Designing a helical minibinder against a phage protein

A binder at this site has to solve a mixed chemical problem. The target, a phage protein from bacteria, offers a largely helical surface where leucine and isoleucine lie among acidic and basic side chains. Covering the hydrocarbon can be favorable, but any charge covered along with it needs a partner to replace the water it loses.

The target sequence, possibly one domain of the protein: MELHELVIEMKLLERRLTLYEEKYGILSEDFYEALMAGKLSRFDEYDETRTDFTRWKGIYETWKRRKKEYDQKLKQQEITEVLRFQPAY

The starting binder, 88 residues long: MTKIEELQEELKKLEKILEDYKAYAKKKLAEVIEETEAKSELSEAEKKKKIKKARNALDDVYSKLYPGYQDVLVKLELEQIKEAEKNQ

A model of the two together, with the target as the first chain:
Amino acid sequence: MELHELVIEMKLLERRLTLYEEKYGILSEDFYEALMAGKLSRFDEYDETRTDFTRWKGIYETWKRRKKEYDQKLKQQEITEVLRFQPAY
Amino acid sequence: MTKIEELQEELKKLEKILEDYKAYAKKKLAEVIEETEAKSELSEAEKKKKIKKARNALDDVYSKLYPGYQDVLVKLELEQIKEAEKNQ
């Protein structure tokens, strides 16, 4: 997968993450840390938060896998070689 | 069959799997809650622990399925963007 395609996929995933961030008022990284630390277990009783948190977690983990691929590809290349640019001349 | 059509077909299959599992899990959890609450020999703490264990097990299955759905969805959206760019 080309580097710019990873960026497009990450931005699409970020749009989904933004919906949850706006709904629950916390950024995905902080949500994920709290969830994985077991701090959100009191929300297990509610169908809405169980569904949302499972999906939010899944989307964030999918985004992280893309970020890891992006970081690896960027380390292997010079940024001047991977910038998506088409000059007029 | 185009790549977009292949991904659309796969996405429909995953959506049905997730939808069917959600309905099953909701029904199964309700049955476990009813059975557990009826057990007079269990304390309230024991009932909550048993229900939590069942809930976590059901949620774990969904959490293992959902990332695969997101993988296919984002790939489809990328291919649609690439197709739209060809027409510009």

All structures here are predicted, and every effect on binding is a computed judgment of the modelled interface, not a measurement. Each round mutates the baseline, meaning the best design so far. Mutations are always in the binder and lie in its second helix unless noted.

Round 1. Binder V74 rests against target E9, L12 and L13, while E85 forms a salt bridge with target R84. What follows from V to I at position 74 with E to Q at position 85? Prediction: affinity is lower, and the baseline stands. I74 keeps valine's partners, but Q85 only grazes R84, and binder Y66 loses target I59. The missing ion pair or the extra bulk could be responsible.

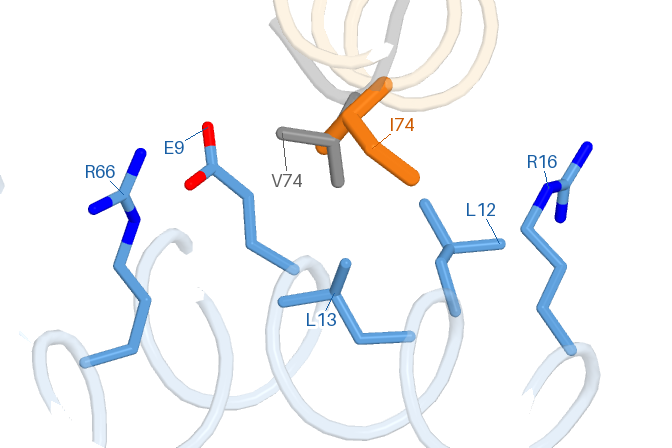
V to I at position 74 near target E9, L12 and L13, with the old side chain gray, the new one orange and target residues blue. These views use one predicted model apiece and draw its polar contacts as dashes; the text goes by what most predictions agree on, which may be fewer bonds.

Round 2. With binder V74 again on target E9, L12 and L13, what does V to S at position 74 do alone? Prediction: the effect is strongly negative, and valine stays. The binder can no longer be placed with confidence. A small hydroxyl side chain is probably a poor cover for the leucines.

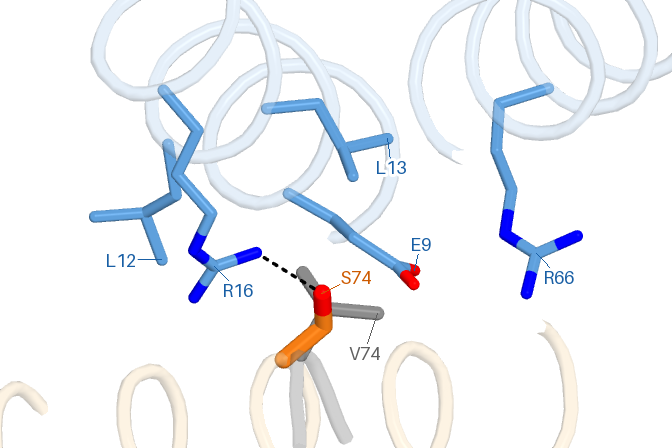
V to S at position 74, with target E9, L12 and L13.

Round 3. Binder K75 only brushes target E9 and R66. How does K to W at position 75 fare? Prediction: affinity is much lower, so the mutation is dropped. W75 hardly reaches E9, and binder Q70 gains contact with target L13. These small shifts do not explain so large a loss.

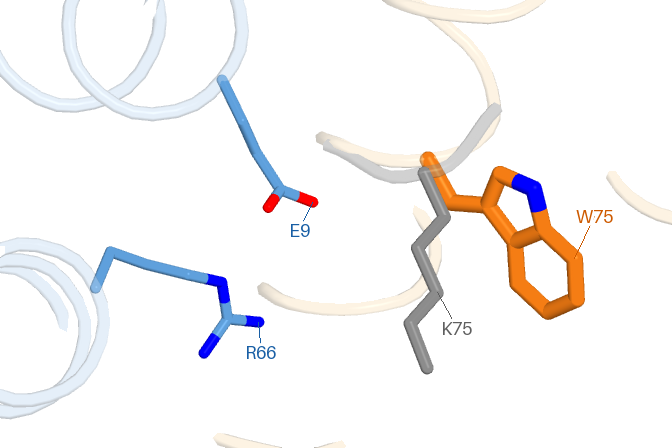
K to W at position 75, beside target E9 and R66.

Round 4. Binder Q70 lies against target I59. What comes of Q to M at position 70? Prediction: the effect is positive, and M70 enters the baseline. Methionine contacts target L13, R16, I59 and T62, although binder V74 loses target L12. This partly nonpolar patch likely suits a side chain without glutamine's polar amide.

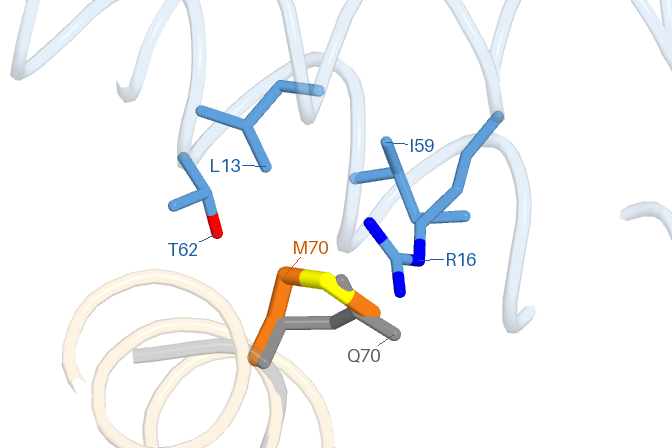
Q to M at position 70, among target L13, R16, I59 and T62.

Round 5. Binder Y62 lies on target T54 and hydrogen-bonds to target R55, while Y66 leans on target R55 and I59. What happens with Y to A at position 62 and Y to W at position 66? Prediction: affinity is lower, and both tyrosines remain. A62 scarcely reaches T54. W66 gives up I59, resting on target R55 and G58 and hydrogen-bonding to the R55 backbone. Binder K22 also loses its hydrogen bond to target T51. Either mutation could account for the decline.

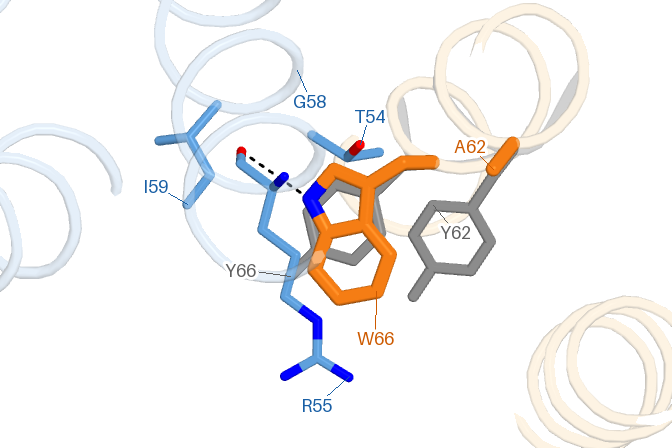
Y to A at position 62 and Y to W at position 66, with target T54, R55, G58 and I59.

Round 6. Binder R55 contacts target D44, hydrogen-bonding to its backbone, and presses against the like-charged target R50. What is the effect of R to V at position 55? Prediction: affinity is about the same, and the baseline holds. V55 touches only R50, and the hydrogen bond from binder K22 to target T51 disappears. Relief from charge repulsion may offset the lost contacts.

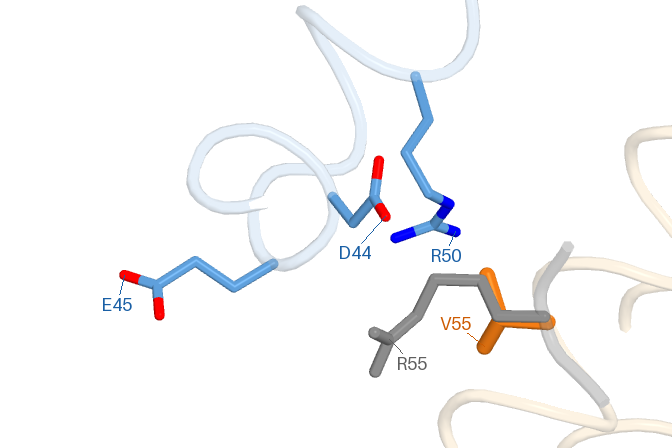
R to V at position 55, near target D44 and R50.

Round 7. Binder K52 skims target S41 and D44, and K82 forms a salt bridge with target E5. What results from K to L at position 52 with K to R at position 82? Prediction: the effect is negative, and neither is kept. R82 preserves the bridge, and L52 barely reaches D44. Binder K22 loses target T51, and binder R55 stops packing against D44. These indirect losses may contribute, but neither mutation can be singled out.

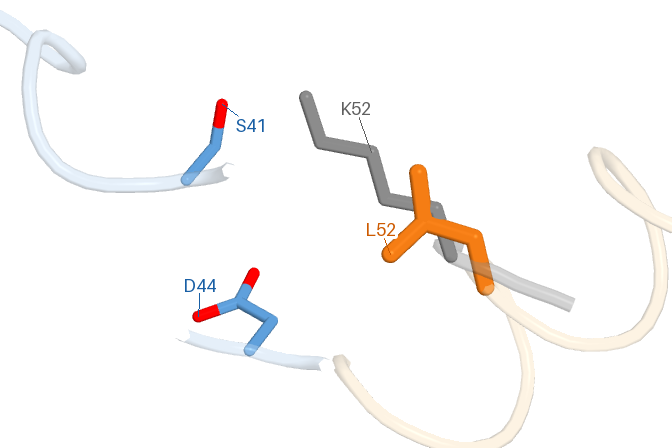
K to L at position 52, beside target S41 and D44.

Round 8. Binder M70 spans target L13, R16, I59 and T62. How does M to T at position 70 compare? Prediction: affinity is essentially unchanged, and methionine stays. Threonine reaches only I59 and T62. Both residues contact T62 where glutamine did not, suggesting that this end of the patch matters more than the reach to L13 and R16.

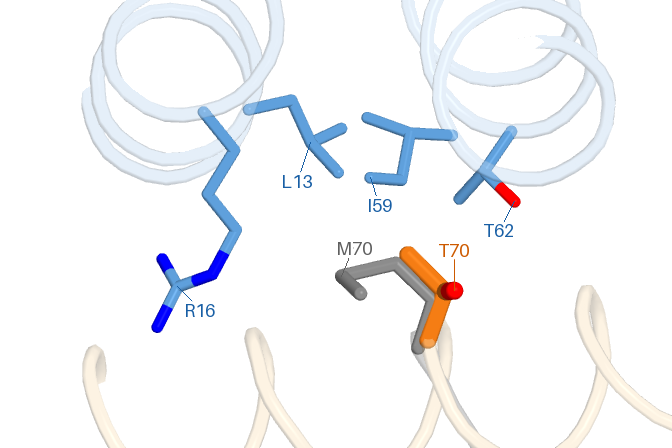
M to T at position 70, with target L13, R16, I59 and T62.

Round 9. Binder K52 lightly touches target S41 and D44, and V74 sits on target E9 and L13. What do K to R at position 52 and V to Y at position 74 do together? Prediction: affinity is far lower, and both are discarded. No reliable binding arrangement emerges. A ring too large for valine's space is a plausible cause, though this pair cannot establish it.

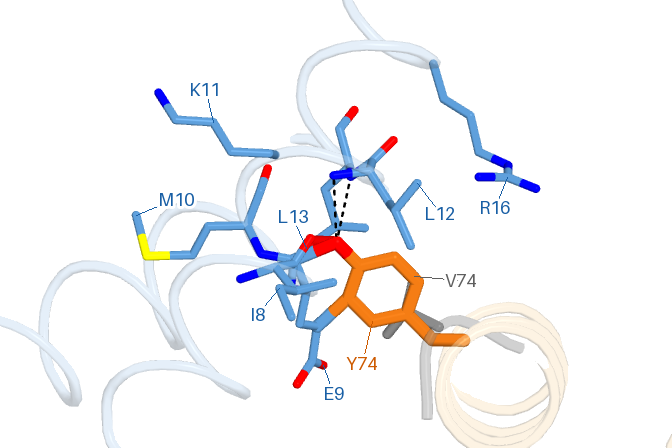
V to Y at position 74, among target I8, E9, L12, L13 and R16.

Round 10. Binder K22, in the first helix, hydrogen-bonds to target T51, while K52 skims target S41 and D44. Where do K to E at position 22 and K to R at position 52 lead? Prediction: affinity is higher, and both join the baseline. E22 forms a salt bridge with target R55. R52 forms one with D44 and hydrogen-bonds to the S41 backbone, and binder K82 now packs against target E5. Better charge matching is the likely reason, with the credit undivided. R52's presence here also points suspicion at the tyrosine in round 9.

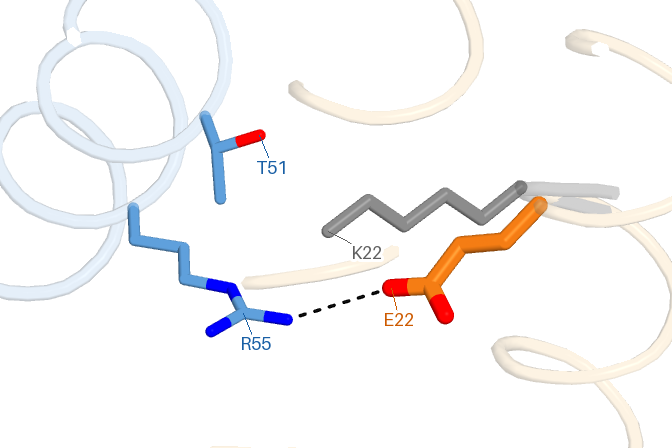
K to E at position 22, near target T51 and R55.

Round 11. Binder R52 pairs with target D44 and bonds to the backbone of target S41. What does R to S at position 52 change? Prediction: the effect is neutral, and R52 is retained. Serine loses both interactions and only grazes D44. They appear dispensable, which suggests that E22 supplies more of the previous gain.

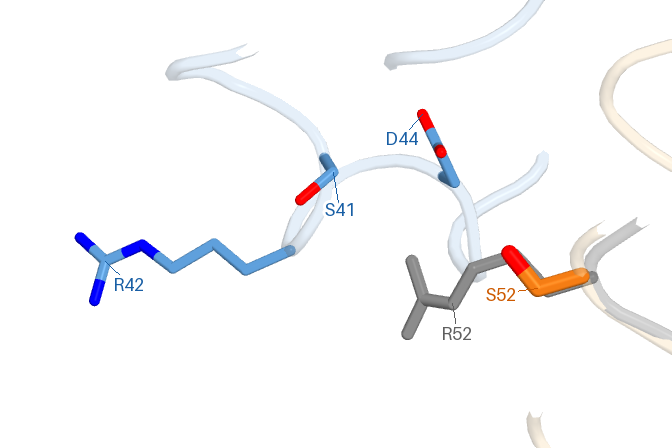
R to S at position 52, with target S41, R42 and D44.

Round 12. Binder S63 brushes target T54 and K57, and Y66 rests on target R55 and I59. How does the design respond to S to H at position 63 with Y to W at position 66? Prediction: the effect is strongly negative, leaving the baseline as it is. H63 packs against T54 and K57, and W66 again trades I59 for target G58 and the target R55 backbone. Binder R55 gains a bridge to target D47 but loses its bond to the target D44 backbone, while binder V74 and K82 lose packing on target E9 and E5. The bulkier pair may unsettle the whole helix.

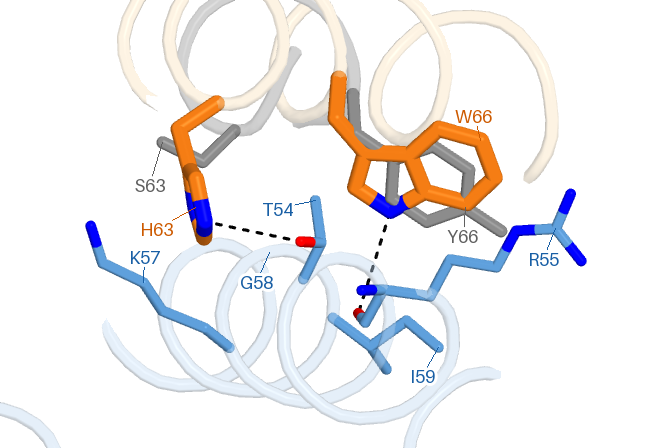
S to H at position 63 and Y to W at position 66, with target T54, R55, K57, G58 and I59.

Round 13. Binder D71 forms salt bridges with target R65 and R66, and V74 contacts target E9 and L13. What follows from D to Y at position 71 with V to I at position 74? Prediction: affinity is much lower, and neither carries forward. Y71 barely meets R66. I74 adds target L12 and binder K75 pairs with E9, but binder M70 loses target T62. Depriving the arginines of their acidic partner is probably costly, although isoleucine may share the blame.

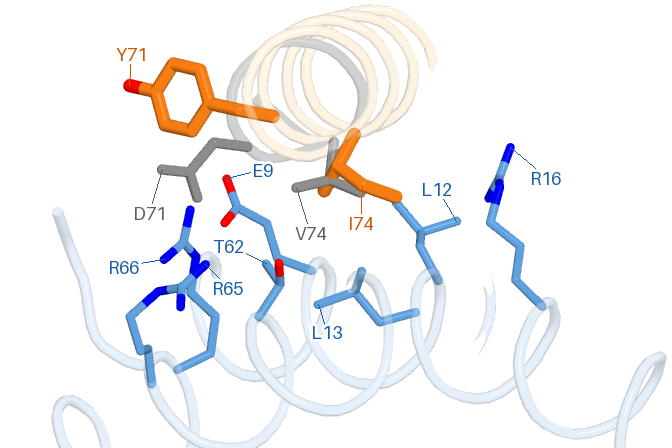
D to Y at position 71 and V to I at position 74, with target E9, L12, L13, R65 and R66.

Round 14. Binder V74 lies against target L13 and the acidic E9. What about V to K at position 74? Prediction: the effect is strongly negative, so valine remains. The binder shifts, and K74 lies along target E5 and E9 without a salt bridge, leaving L13. Binder K26 pairs with target D47, but binder Y62 loses its hydrogen bond to target R55. The spot seems to need a compact nonpolar group despite the nearby acids.

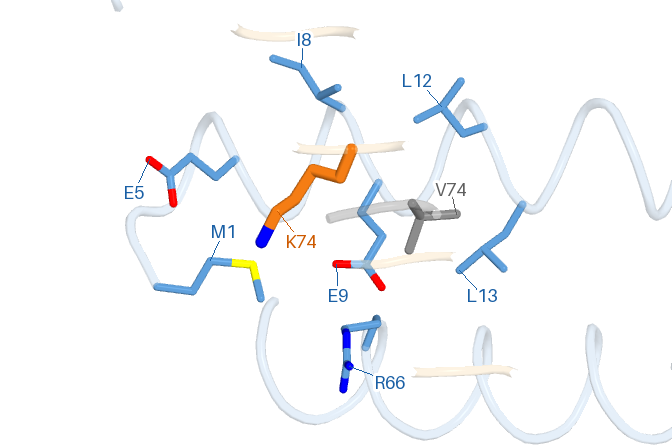
V to K at position 74, near target E5, E9, L12 and L13.

Round 15. Binder P67 makes only glancing contact with target G58, E61, T62 and R65. How does P to S at position 67 turn out? Prediction: affinity is higher, and S67 enters the baseline. Serine nestles against G58 and hydrogen-bonds to its backbone, as well as to T62 and R65. Binder D59 packs against target R50 and T54, and binder D60 pairs with target K57. Serine offers a hydroxyl and a backbone NH that proline lacks, probably letting the helix seat more closely.

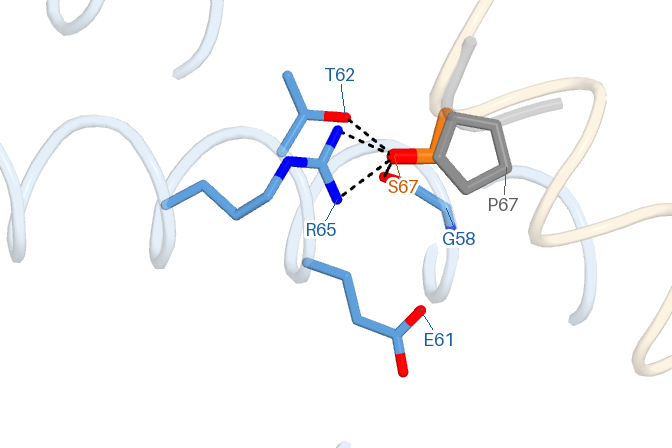
P to S at position 67, with target G58, E61, T62 and R65.

Round 16. Binder D59 contacts target T54 and forms a salt bridge with target R50. What does D to E at position 59 do? Prediction: affinity barely changes, and aspartate stays. E59 keeps the bridge but leaves T54, which binder Y62 now touches. Charge seems to matter more here than length.

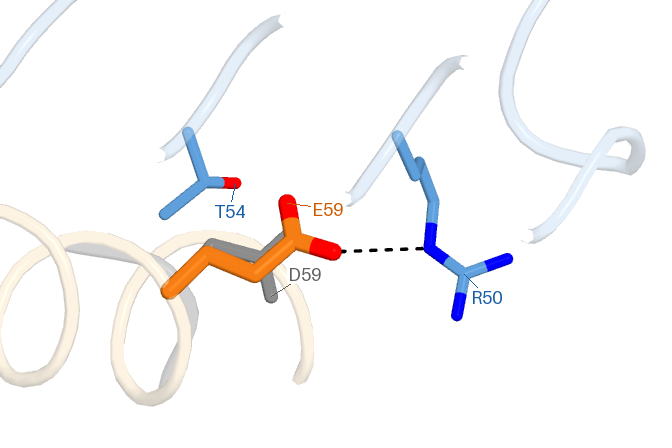
D to E at position 59, beside target R50 and T54.

Round 17. Binder K75 sits near the like-charged target R66. What comes of K to E at position 75? Prediction: there is no appreciable effect, and the baseline holds. E75 only brushes target E9 and makes no bridge to R66. Between these opposite charges, either flexible, charged residue appears acceptable.

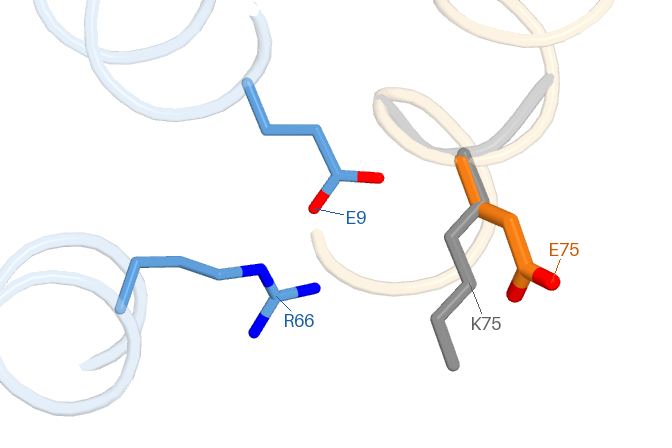
K to E at position 75, with target E9 and R66.

Round 18. Binder Y66 rests on target R55 and I59, while S67 hydrogen-bonds to target G58, T62 and R65. What results from Y to W at position 66 with S to L at position 67? Prediction: affinity is far lower, and both are dropped. W66 bonds to the target R55 backbone but loses I59, and L67 merely leans on R65. The packing gained by binder D59 and the bridge from binder D60 vanish too. Losing serine's hydrogen bonds likely hurts, though tryptophan may contribute.

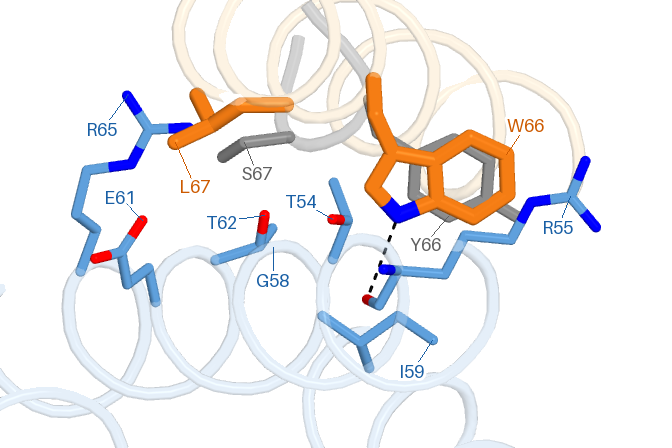
Y to W at position 66 and S to L at position 67, with target R55, G58, I59, T62 and R65.

The best design overall is the baseline from round 15, carrying E22, R52, S67 and M70. Its interface is modelled with confidence, and its predicted affinity is much higher than that of the starting binder.

The final sequence: MTKIEELQEELKKLEKILEDYEAYAKKKLAEVIEETEAKSELSEAEKKKKIRKARNALDDVYSKLYSGYMDVLVKLELEQIKEAEKNQ

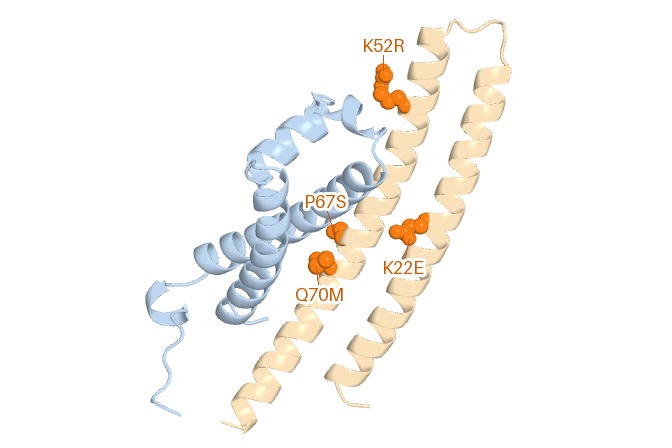
The final complex, with the target pale blue, the binder pale orange and side chains that differ from the start as orange spheres.

What does this target want from a binder? The predictions favor a close-fitting helix with valine at position 74 against target E9 and L13, methionine or threonine at 70 against target I59 and T62, and a small hydrogen-bonding serine at 67 beside target G58. Around this center they favor acids facing the target's arginines: binder E22 with R55, D or E at 59 with R50, and D71 with R65 and R66. The evidence for E22 and D71 comes from paired mutations, as does the case for keeping tyrosines at 62 and 66 and glutamate at 85. Binder positions 52 and 55 appear more tolerant, and 75 accepts either charge.

The predictions argue against serine or lysine at binder position 74 and tryptophan at 75. They also cast doubt on isoleucine or tyrosine at 74, histidine at 63, tryptophan at 66 and leucine at 67, although none of these is tested alone.